# Mutating an antibody Fv against ribosomal protein eL18

The target is large ribosomal subunit protein eL18 from Candidatus Thermoplasmatota.

Target sequence: MKKSNPQITELIDYLYESAEKHGADIWKAVAKKLEKPSRNWAEVNVEKIAKHLNEGETALVTGKVLGDGIASKMEVAAINFSEQARKKIEEAGGKCYSLREIVDKNPKGKGIRIIGG

Starting Fv, numbered sequentially along each chain: VH: EVQLQESGPSLVKPSQTLSLTCSVTGDISHFGRYSWIRKFPGNKLEYMGYIYSDGPINYHPSLKSRISITRDTSKNQYYLQLNSVTTEDTATYYCASFWDDVWGAGTTVTVSS VL: DIVLTQSPATLSVTPGDSVSLSCRASQSVENFLHWYQQKSHESPRLLIKYAKRVASGIPSRFSGSGSGTDFTLSINSVETEDFGMYFCQQRFRSPTTFGGGTKLEIK

In silico complex, binder last:
């Protein structure tokens, strides 16, 4: 199905090229997940992320991060964060990134864990 | 928007080196990656290779011994050299931008005595 | 190299007909299959990227389907401006390769 939001289609294309340029298959995997209809994208609460994220890893959610539960000091990249999610992550000493920002910061994708719903 | 234009000779003698220039103007919305593609008589397309504006290069293996793709980032120009040409190198040569889906108009090169 | 086989080589139709053009890869290219149109005396134009995503500015009568090894470009109700060459391209594995093309011509 054609995606009509140019920001999303530009992001998907950026992920595909980043995967090719840097030899990083994780960006190809992220791009493929984003090609699905947005209603099928992940929605993940901060508590689930905190529970599943290993020390030193960065979480990547192919969708929206929600604010239910207790966050930890963690770095999280996503399409969107609820206001509550962003607040909880930042108050715990963590950081929120866009997907574009995390690709630029970590082009080879080392230490990134995709966390689904 | 990105615009690309090829330039160079339209006639090259066998055994000489074919040299073409791709001039790039306008805004680049993604990685700067520029490709050379040629279309032979009979409508067969061949991807020759590419160069990123920050340097990385890839060549088609069948051309690797004869091809050189280089750049001058101060002029935003990308160059193709193809050594030791034969009549089989007669084609229309295109440069193209990967992500902006922009191709130059093409330049027809005939290799003939 | 990954070989892309396009069929038919030539397809003669009347404007208003709906058509399907085939591209078959010698090995899986996942969804890294793109479709281009080239009219006489023009540069190629991207129609479909990643098997199914219609490129910007392309009419809705164009669509793509398939994954892996078998891909189809569909044109619903061909218009006179659609006649020309159609090429598939894979970018899954180096070297990038093109199919041999399908010529869409007026009957």
């Amino acid at each position: 199905m054609k995606k009509s939001n140019p920001q999303i289609t530009e992001l998907i294309d950026y992920l595909y090229e980043s995967a090719e340029k840097h030899g990083a298959d994780i960006w190809k995997a992220v791009a493929k997940k984003l090609e699905k209809p947005s209603r099928n994208w992940a929605e993940v609460n901060v508590e689930k992320i905190a529970k599943h994220l290993n020390e030193g890893e960065t979480a990547l959610v192919t969708g929206k991060v929600l604010g239910d539960g207790i966050a930890s000091k963690m770095e999280v990249a996503a399409i969107n964060f609820s206001e509550q999610a962003r607040k909880k992550i930042e108050e715990a000493g963590g950081k929120c990134y866009s997907l574009r920002e995390i690709v630029d910061k970590n082009p080879k994708g080392k230490g990134i864990r995709i966390i689904g719903g | 928007e990105v615009q690309l234009q090829e330039s160079g000779p339209s006639l090259v003698k066998p055994s000489q080196t074919l040299s073409l220039t791709c001039s790039v103007t306008g805004d680049i919305s993604h990685f700067g990656r520029y490709s050379w593609i040629r279309k032979f008589p009979g409508n067969k397309l061949e991807y020759m290779g590419y160069i990123y504006s920050d340097g990385p290069i890839n060549y088609h293996p069948s051309l690797k011994s004869r091809i050189s793709i280089t750049r001058d980032t101060s002029k935003n120009q990308y160059y193709l050299q193809l050594n030791s040409v034969t009549t089989e190198d007669t084609a229309t040569y295109y440069c193209a931008s990967f992500w902006d889906d922009v191709w130059g108009a093409g330049t027809t090169v005939t290799v003939s005595s | 190299d990954i070989v892309l086989t396009q069929s038919p080589a030539t397809l003669s139709v009347t404007p208003g007909d709906s058509v399907s053009l085939s591209c078959r890869a010698s090995q899986s290219v996942e969804n890294f299959l793109h479709w281009y149109q080239q009219k006489s005396h023009e540069s190629p134009r991207l129609l479909i990227k990643y098997a199914k995503r219609v490129a910007s500015g392309i009419p809705s009568r164009f669509s793509g389907s398939g994954s892996g090894t078998d891909f189809t470009l569909s044109i619903n109700s061909v218009e006179t401006e659609d006649f020309g060459m159609y090429f598939c391209q894979q970018r899954f594995r180096s070297p990038t390769t093109f199919g041999g093309g399908t010529k869409l011509e007026i009957k």

Nothing here was tested at the bench: every structure and every effect on binding is a model's prediction.

Design 1. The model suggests that heavy W99G + light F32L leaves affinity far higher than in the starting Fv. In CDR-H3, heavy W99 lay against target D13 and E17 and hydrogen-bonded to E17, all of which glycine gives up. In CDR-L1, leucine keeps the phenylalanine's contact with target Y16 but not with K28. Heavy F31 leaves target K21, while heavy R33 and Y52 now reach E17. Removing the bulky tryptophan may let these neighbors settle closer, though neither mutation is tested alone. This becomes the running best.

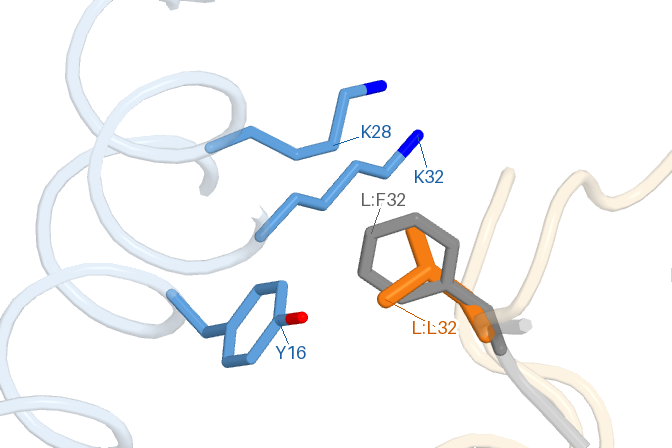
Light F32L with target Y16, K28 and K32, showing the old side chain in gray, the new one in orange and target residues in blue. These views use one predicted model apiece and draw its polar contacts as dashes; the text goes by what most predictions agree on, which may be fewer bonds.

Design 2. Heavy D54G + light Y50T + light F92A is likely a major setback for predicted binding. Heavy D54 in CDR-H2 formed a salt bridge with target K21, light Y50 in CDR-L2 rested on target Y16, and light F92 in CDR-L3 grazed target K28. The model cannot place the variant reliably, so its new contacts are unknown. Losing a charge pair and an aromatic contact together is a plausible cause.

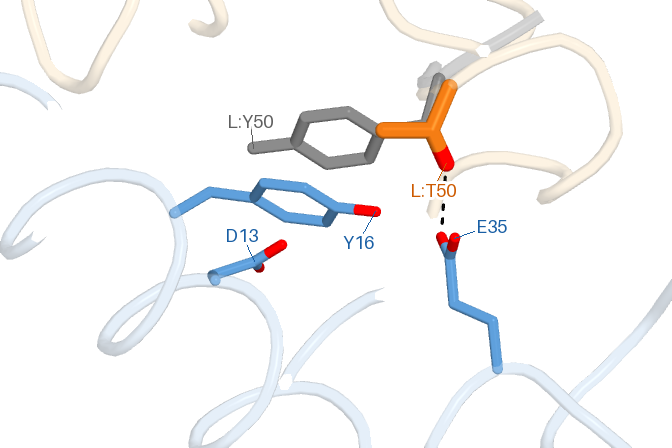
Light Y50T with target D13, Y16 and E35.

Design 3. The predicted affinity of the heavy G32R + heavy P56F + light S94K variant, set against the running best, comes out about even. Where glycine offered no contact, heavy R32 in CDR-H1 lies along target Y14 and pairs with E17, but also approaches the like-charged target R100. Heavy F56 turns a light touch on target K21 into packing, and light K94 just reaches target E20. Heavy R33 loses E17, so the new salt bridge may only replace an old one. Design 1 stays the running best.

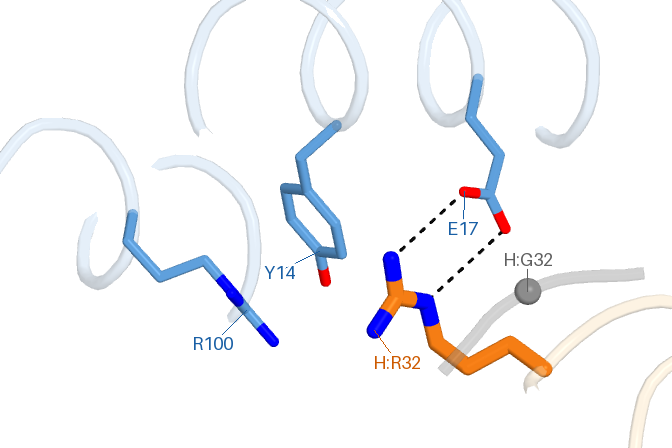
Heavy G32R with target Y14, E17 and R100.

Design 4. The model suggests that heavy H30N + heavy G32R leaves affinity roughly where it was. Neither CDR-H1 position held a steady contact in the running best. Now heavy N30 hydrogen-bonds to target E10, and heavy R32 again engages target Y14 and E17, close to R100. Heavy R33 loses its hold on target E17 and heavy Y52 its hydrogen bond there, which may cancel the gains. The pair is not kept.

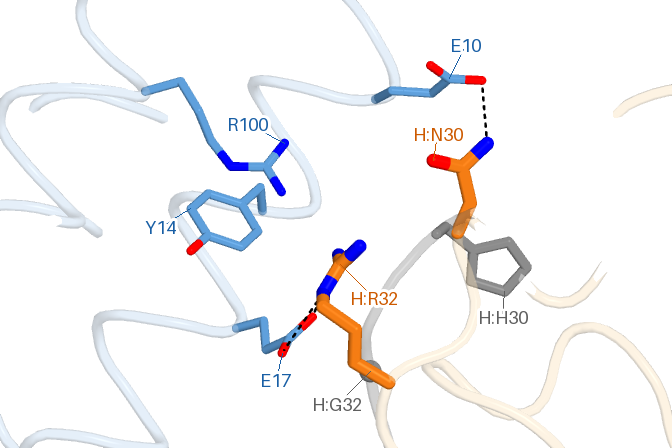
Heavy G32R and H30N with target E10, Y14, E17 and R100.

Design 5. Heavy Y50D + light K49S is likely a setback for modelled binding. Heavy Y50 in CDR-H2 brushed target E20, whereas aspartate makes no contact and brings negative charge toward an acidic patch. Light K49, a framework residue, formed a salt bridge with target D13 that serine does not replace. Salt bridges from light E30 to target K28 and from light R53 to target E35 also disappear. Either mutation could be responsible.

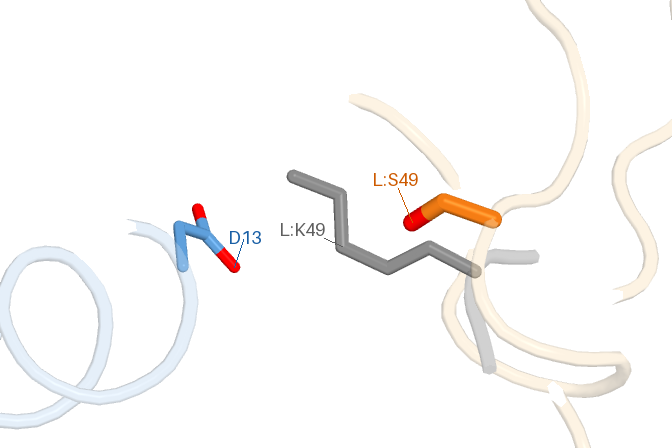
Light K49S with target D13.

Design 6. The computed affinity of the heavy G32R + heavy Y52W + light S94K variant comes out ahead of the running best. Heavy R32 packs against target Y14 and E17, takes over the E17 salt bridge and hydrogen-bonds to S18, though it sits near the positive K21. Heavy W52 in CDR-H2 covers target E17 and K21 as tyrosine did, without the hydrogen bond to E17. Heavy Y50 gains a hydrogen bond to target E20, and light K94 makes no steady contact. Design 3 shared heavy G32R and light S94K, so the broader tryptophan ring may help, but that design also carried heavy P56F. All three mutations are carried forward in the new running best.

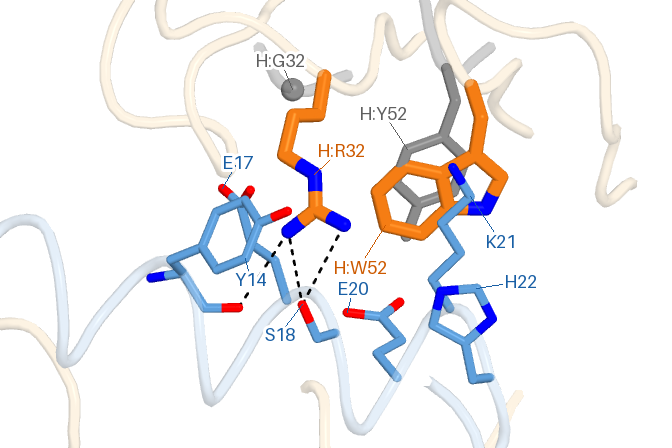
Heavy Y52W and G32R with target Y14, E17, S18, E20, K21 and H22.

Design 7. The model suggests that heavy H30N + heavy P56F leaves affinity lower than before. Asparagine turns the histidine's faint contact with target E10 into a hydrogen bond, and phenylalanine in CDR-H2 packs against target K21, which proline did not steadily reach. Light R91 also pairs with target E20. These gains do not explain the decline, although heavy R32 now lies near target R100, where repulsion is possible.

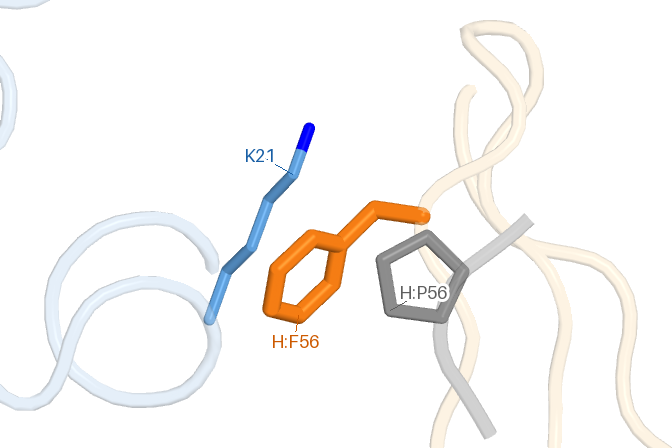
Heavy P56F with target K21.

Design 8. Heavy S29I + heavy H30N + heavy P56F is likely a step back in predicted affinity. Heavy position 29 in CDR-H1 stays clear of the target as either serine or isoleucine, and heavy N30 loses the histidine's touch on target E10. Heavy F56 again meets target K21. Adding isoleucine does not rescue the pair from design 7.

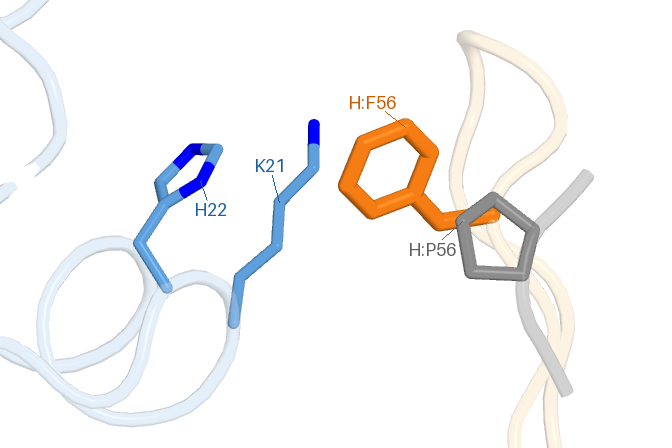
Heavy P56F with target K21 and H22.

Design 9. Set against the running best, the predicted affinity of heavy H30N + heavy Y34P + light V54L comes out far behind. Heavy N30 misses target E10, and heavy position 34 has no steady contact before or after. In CDR-L2, light V54 grazed target M1, and leucine grazes K2 as well. Such small contact changes do not account for the loss. Proline restricts the backbone, so it may distort CDR-H1 next to heavy R32 and R33.

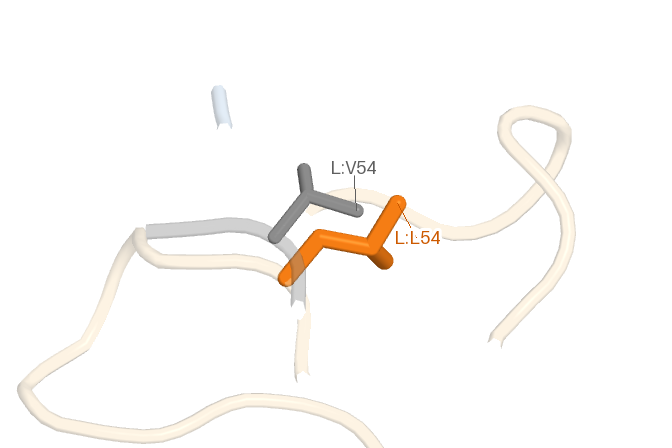
Light V54L, with no target residue near enough to be drawn.

Design 10. The model suggests that heavy H30N + heavy N58Y leaves affinity about unchanged. Heavy N30 hydrogen-bonds to target E10, which histidine only brushed, while heavy R32 comes near target R100. Heavy position 58 in CDR-H2 does not engage the target with either side chain, so the added ring has no evident partner. Design 6 remains the running best.

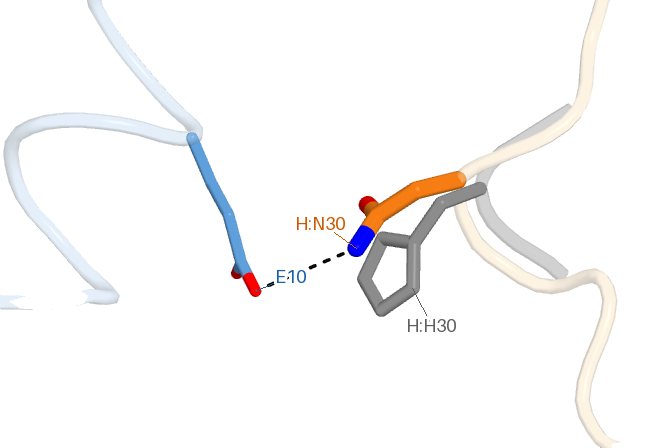
Heavy H30N with target E10.

Design 11. Heavy H30N + heavy Y34P is likely a setback for computed binding. The faint contact with target E10 goes, and heavy P34, like the tyrosine, makes none. This is design 9 without light V54L, and the loss is smaller, so that leucine seems to add harm in this setting. Since heavy H30N is tolerated in designs 4 and 10, proline is the stronger suspect here.

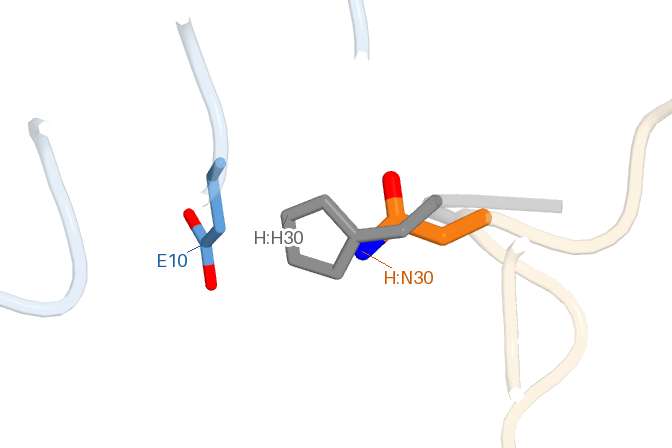
Heavy H30N with target E10.

Design 12. The modelled affinity of heavy S29I + heavy P56F + heavy D101S comes out behind the running best. Heavy I29 again finds no partner, and heavy F56 meets target K21. In CDR-H3, serine removes the negative charge that heavy D101 held close to target D13. Light N31 gains a hydrogen bond to target E35, and light R91 a salt bridge to E20. These changes look favorable and leave the result unexplained.

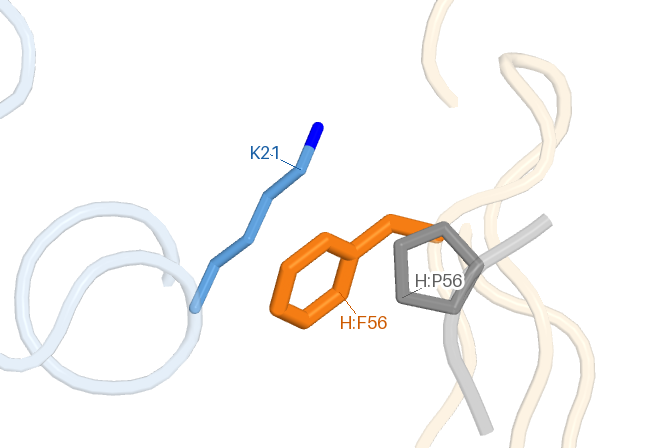
Heavy P56F with target K21.

Design 13. The model suggests that heavy S29I + heavy P56F leaves affinity lower than before. Heavy I29 stays off the target and heavy F56 adds its packing on target K21. Design 12 fares similarly, so heavy D101S makes no clear difference. Every heavy P56F variant built on design 6 has fallen behind, whereas design 3, with heavy Y52, held level. Proline may help shape CDR-H2 around heavy W52, but P56F is never tested alone.

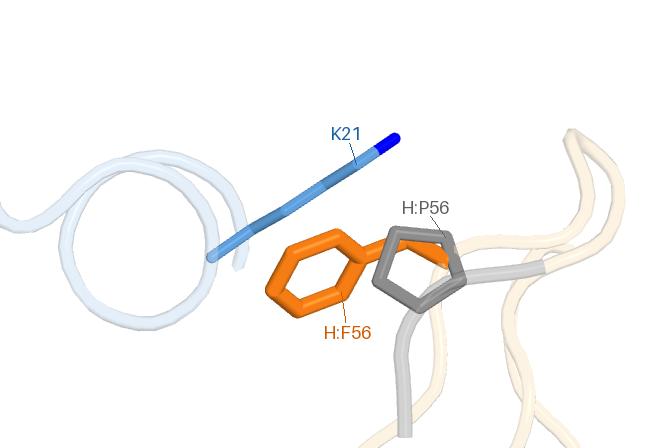
Heavy P56F with target K21.

Design 14. Heavy H30I + light N31T + light Y50W is likely a loss in predicted affinity. Isoleucine gives up the slight contact with target E10. Light N31 in CDR-L1 hydrogen-bonded to target Y16 and packed against K32, and threonine only skims them. Light W50 keeps the tyrosine's packing on target Y16 and adds a hydrogen bond to D13. The weaker hold at light position 31 may outweigh that gain, perhaps because branched threonine cannot reach as asparagine does.

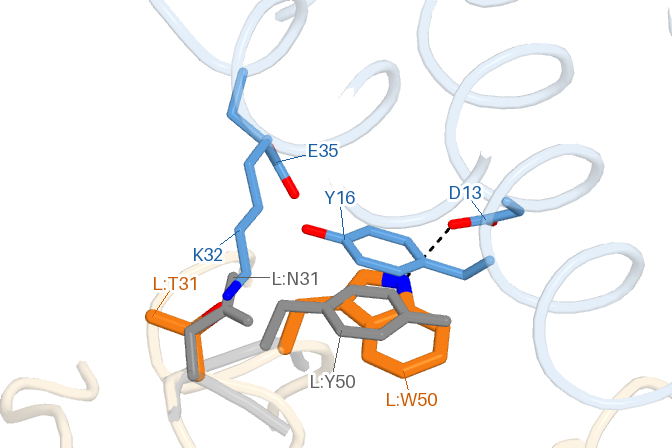
Light Y50W and N31T with target D13, Y16, K32 and E35.

Design 15. The predicted affinity of heavy H30N + heavy F98I + light T96S comes out level with the running best. Heavy N30 brushes target E10 as histidine did. In CDR-H3, isoleucine drops the phenylalanine's marginal contact with target E17, and light position 96 in CDR-L3 stays out of contact. These mild changes at the fringe seem to matter little, and they are not kept.

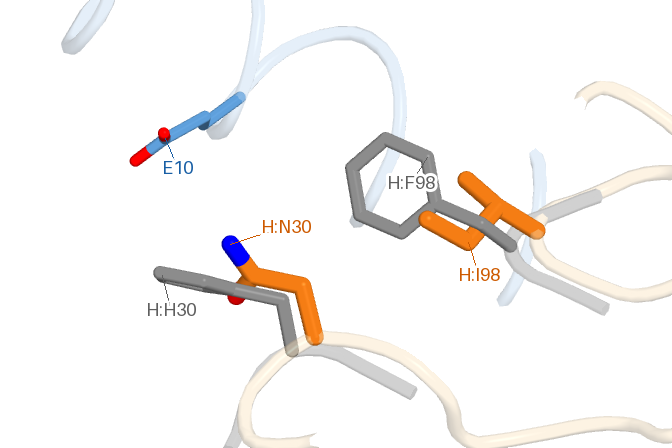
Heavy H30N and F98I with target E10.

Design 16. The model suggests that heavy R33M + heavy Y50H + heavy W52E leaves affinity far lower than before. Heavy R33 formed a salt bridge with target E20, heavy Y50 hydrogen-bonded to the same glutamate, and heavy W52 covered target E17 and K21. No dependable binding mode emerges for the variant. Methionine lacks the charge, histidine is shorter, and glutamate puts an acid where the ring met target E17, so all three may contribute.

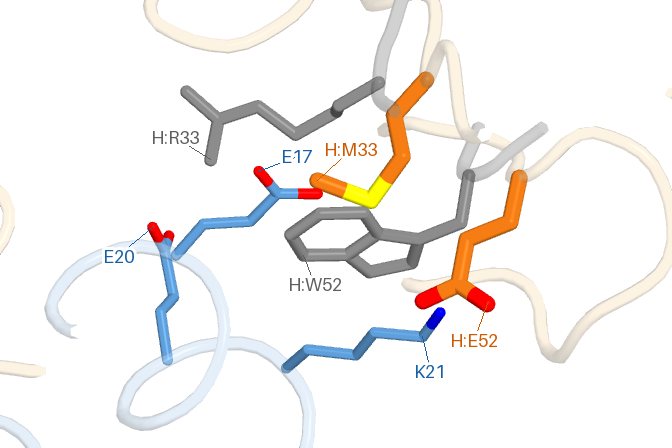
Heavy W52E and R33M with target E17, E20 and K21.

Design 17. Heavy H30Y + heavy D54P + light Y50L is likely a severe setback for predicted binding. Heavy H30 only grazed target E10, but heavy D54 paired with target K21 and light Y50 lay against target Y16. The variant's position on the target is too uncertain to read contacts from. As in design 2, the aspartate and the aromatic ring go together, which suggests that at least one of them is important.

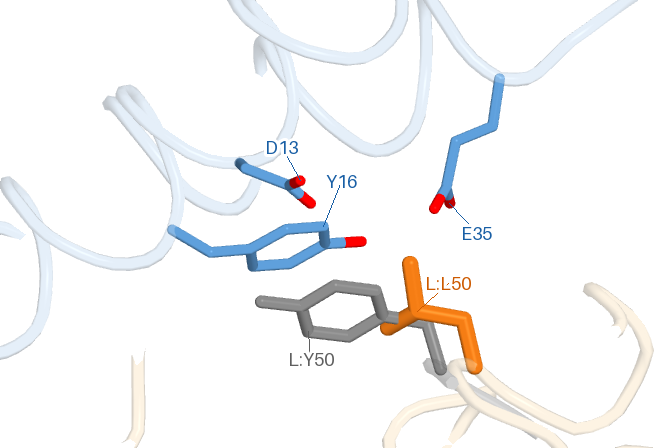
Light Y50L with target D13, Y16 and E35.

The overall best is design 6, carrying heavy G32R + Y52W + W99G and light F32L + S94K. It is predicted to bind far better than the starting Fv, with moderate confidence in the modelled interface.

Final Fv: VH: EVQLQESGPSLVKPSQTLSLTCSVTGDISHFRRYSWIRKFPGNKLEYMGYIWSDGPINYHPSLKSRISITRDTSKNQYYLQLNSVTTEDTATYYCASFGDDVWGAGTTVTVSS VL: DIVLTQSPATLSVTPGDSVSLSCRASQSVENLLHWYQQKSHESPRLLIKYAKRVASGIPSRFSGSGSGTDFTLSINSVETEDFGMYFCQQRFRKPTTFGGGTKLEIK

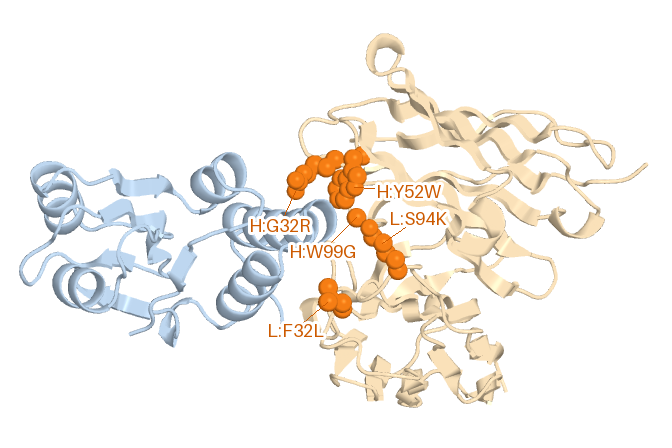
The whole final complex, with the target in pale blue, the binder in pale orange and side chains that differ from the start as orange spheres.

The predictions favor a binder that matches the alternating charges on the target's helices and covers its exposed tyrosines. On the heavy chain, that means arginine at 32 for target Y14, E17 and S18, arginine at 33 and tyrosine at 50 for E20, a broad ring at 52 over E17 and K21, and aspartate at 54 for K21. Glycine at heavy 99 and leucine at light 32, against target Y16 and K28, are favored as a pair.

On the light chain, the modelled interface uses positive K49 and R53 for target D13, with R53 also reaching E35, and negative E30 for target K28 and K32. Target Y16 takes a hydrogen bond from light N31 and aromatic packing from light Y50.

The predictions argue against removing these charge partners, placing acids near target E17 or E20, and putting proline at heavy 34. They also favor keeping proline at heavy 56 alongside W52. Extra contacts at the rim, such as a hydrogen bond to target E10, bring no evident gain. Because mutations were always made in groups, these preferences are firmer for combinations than for any single residue.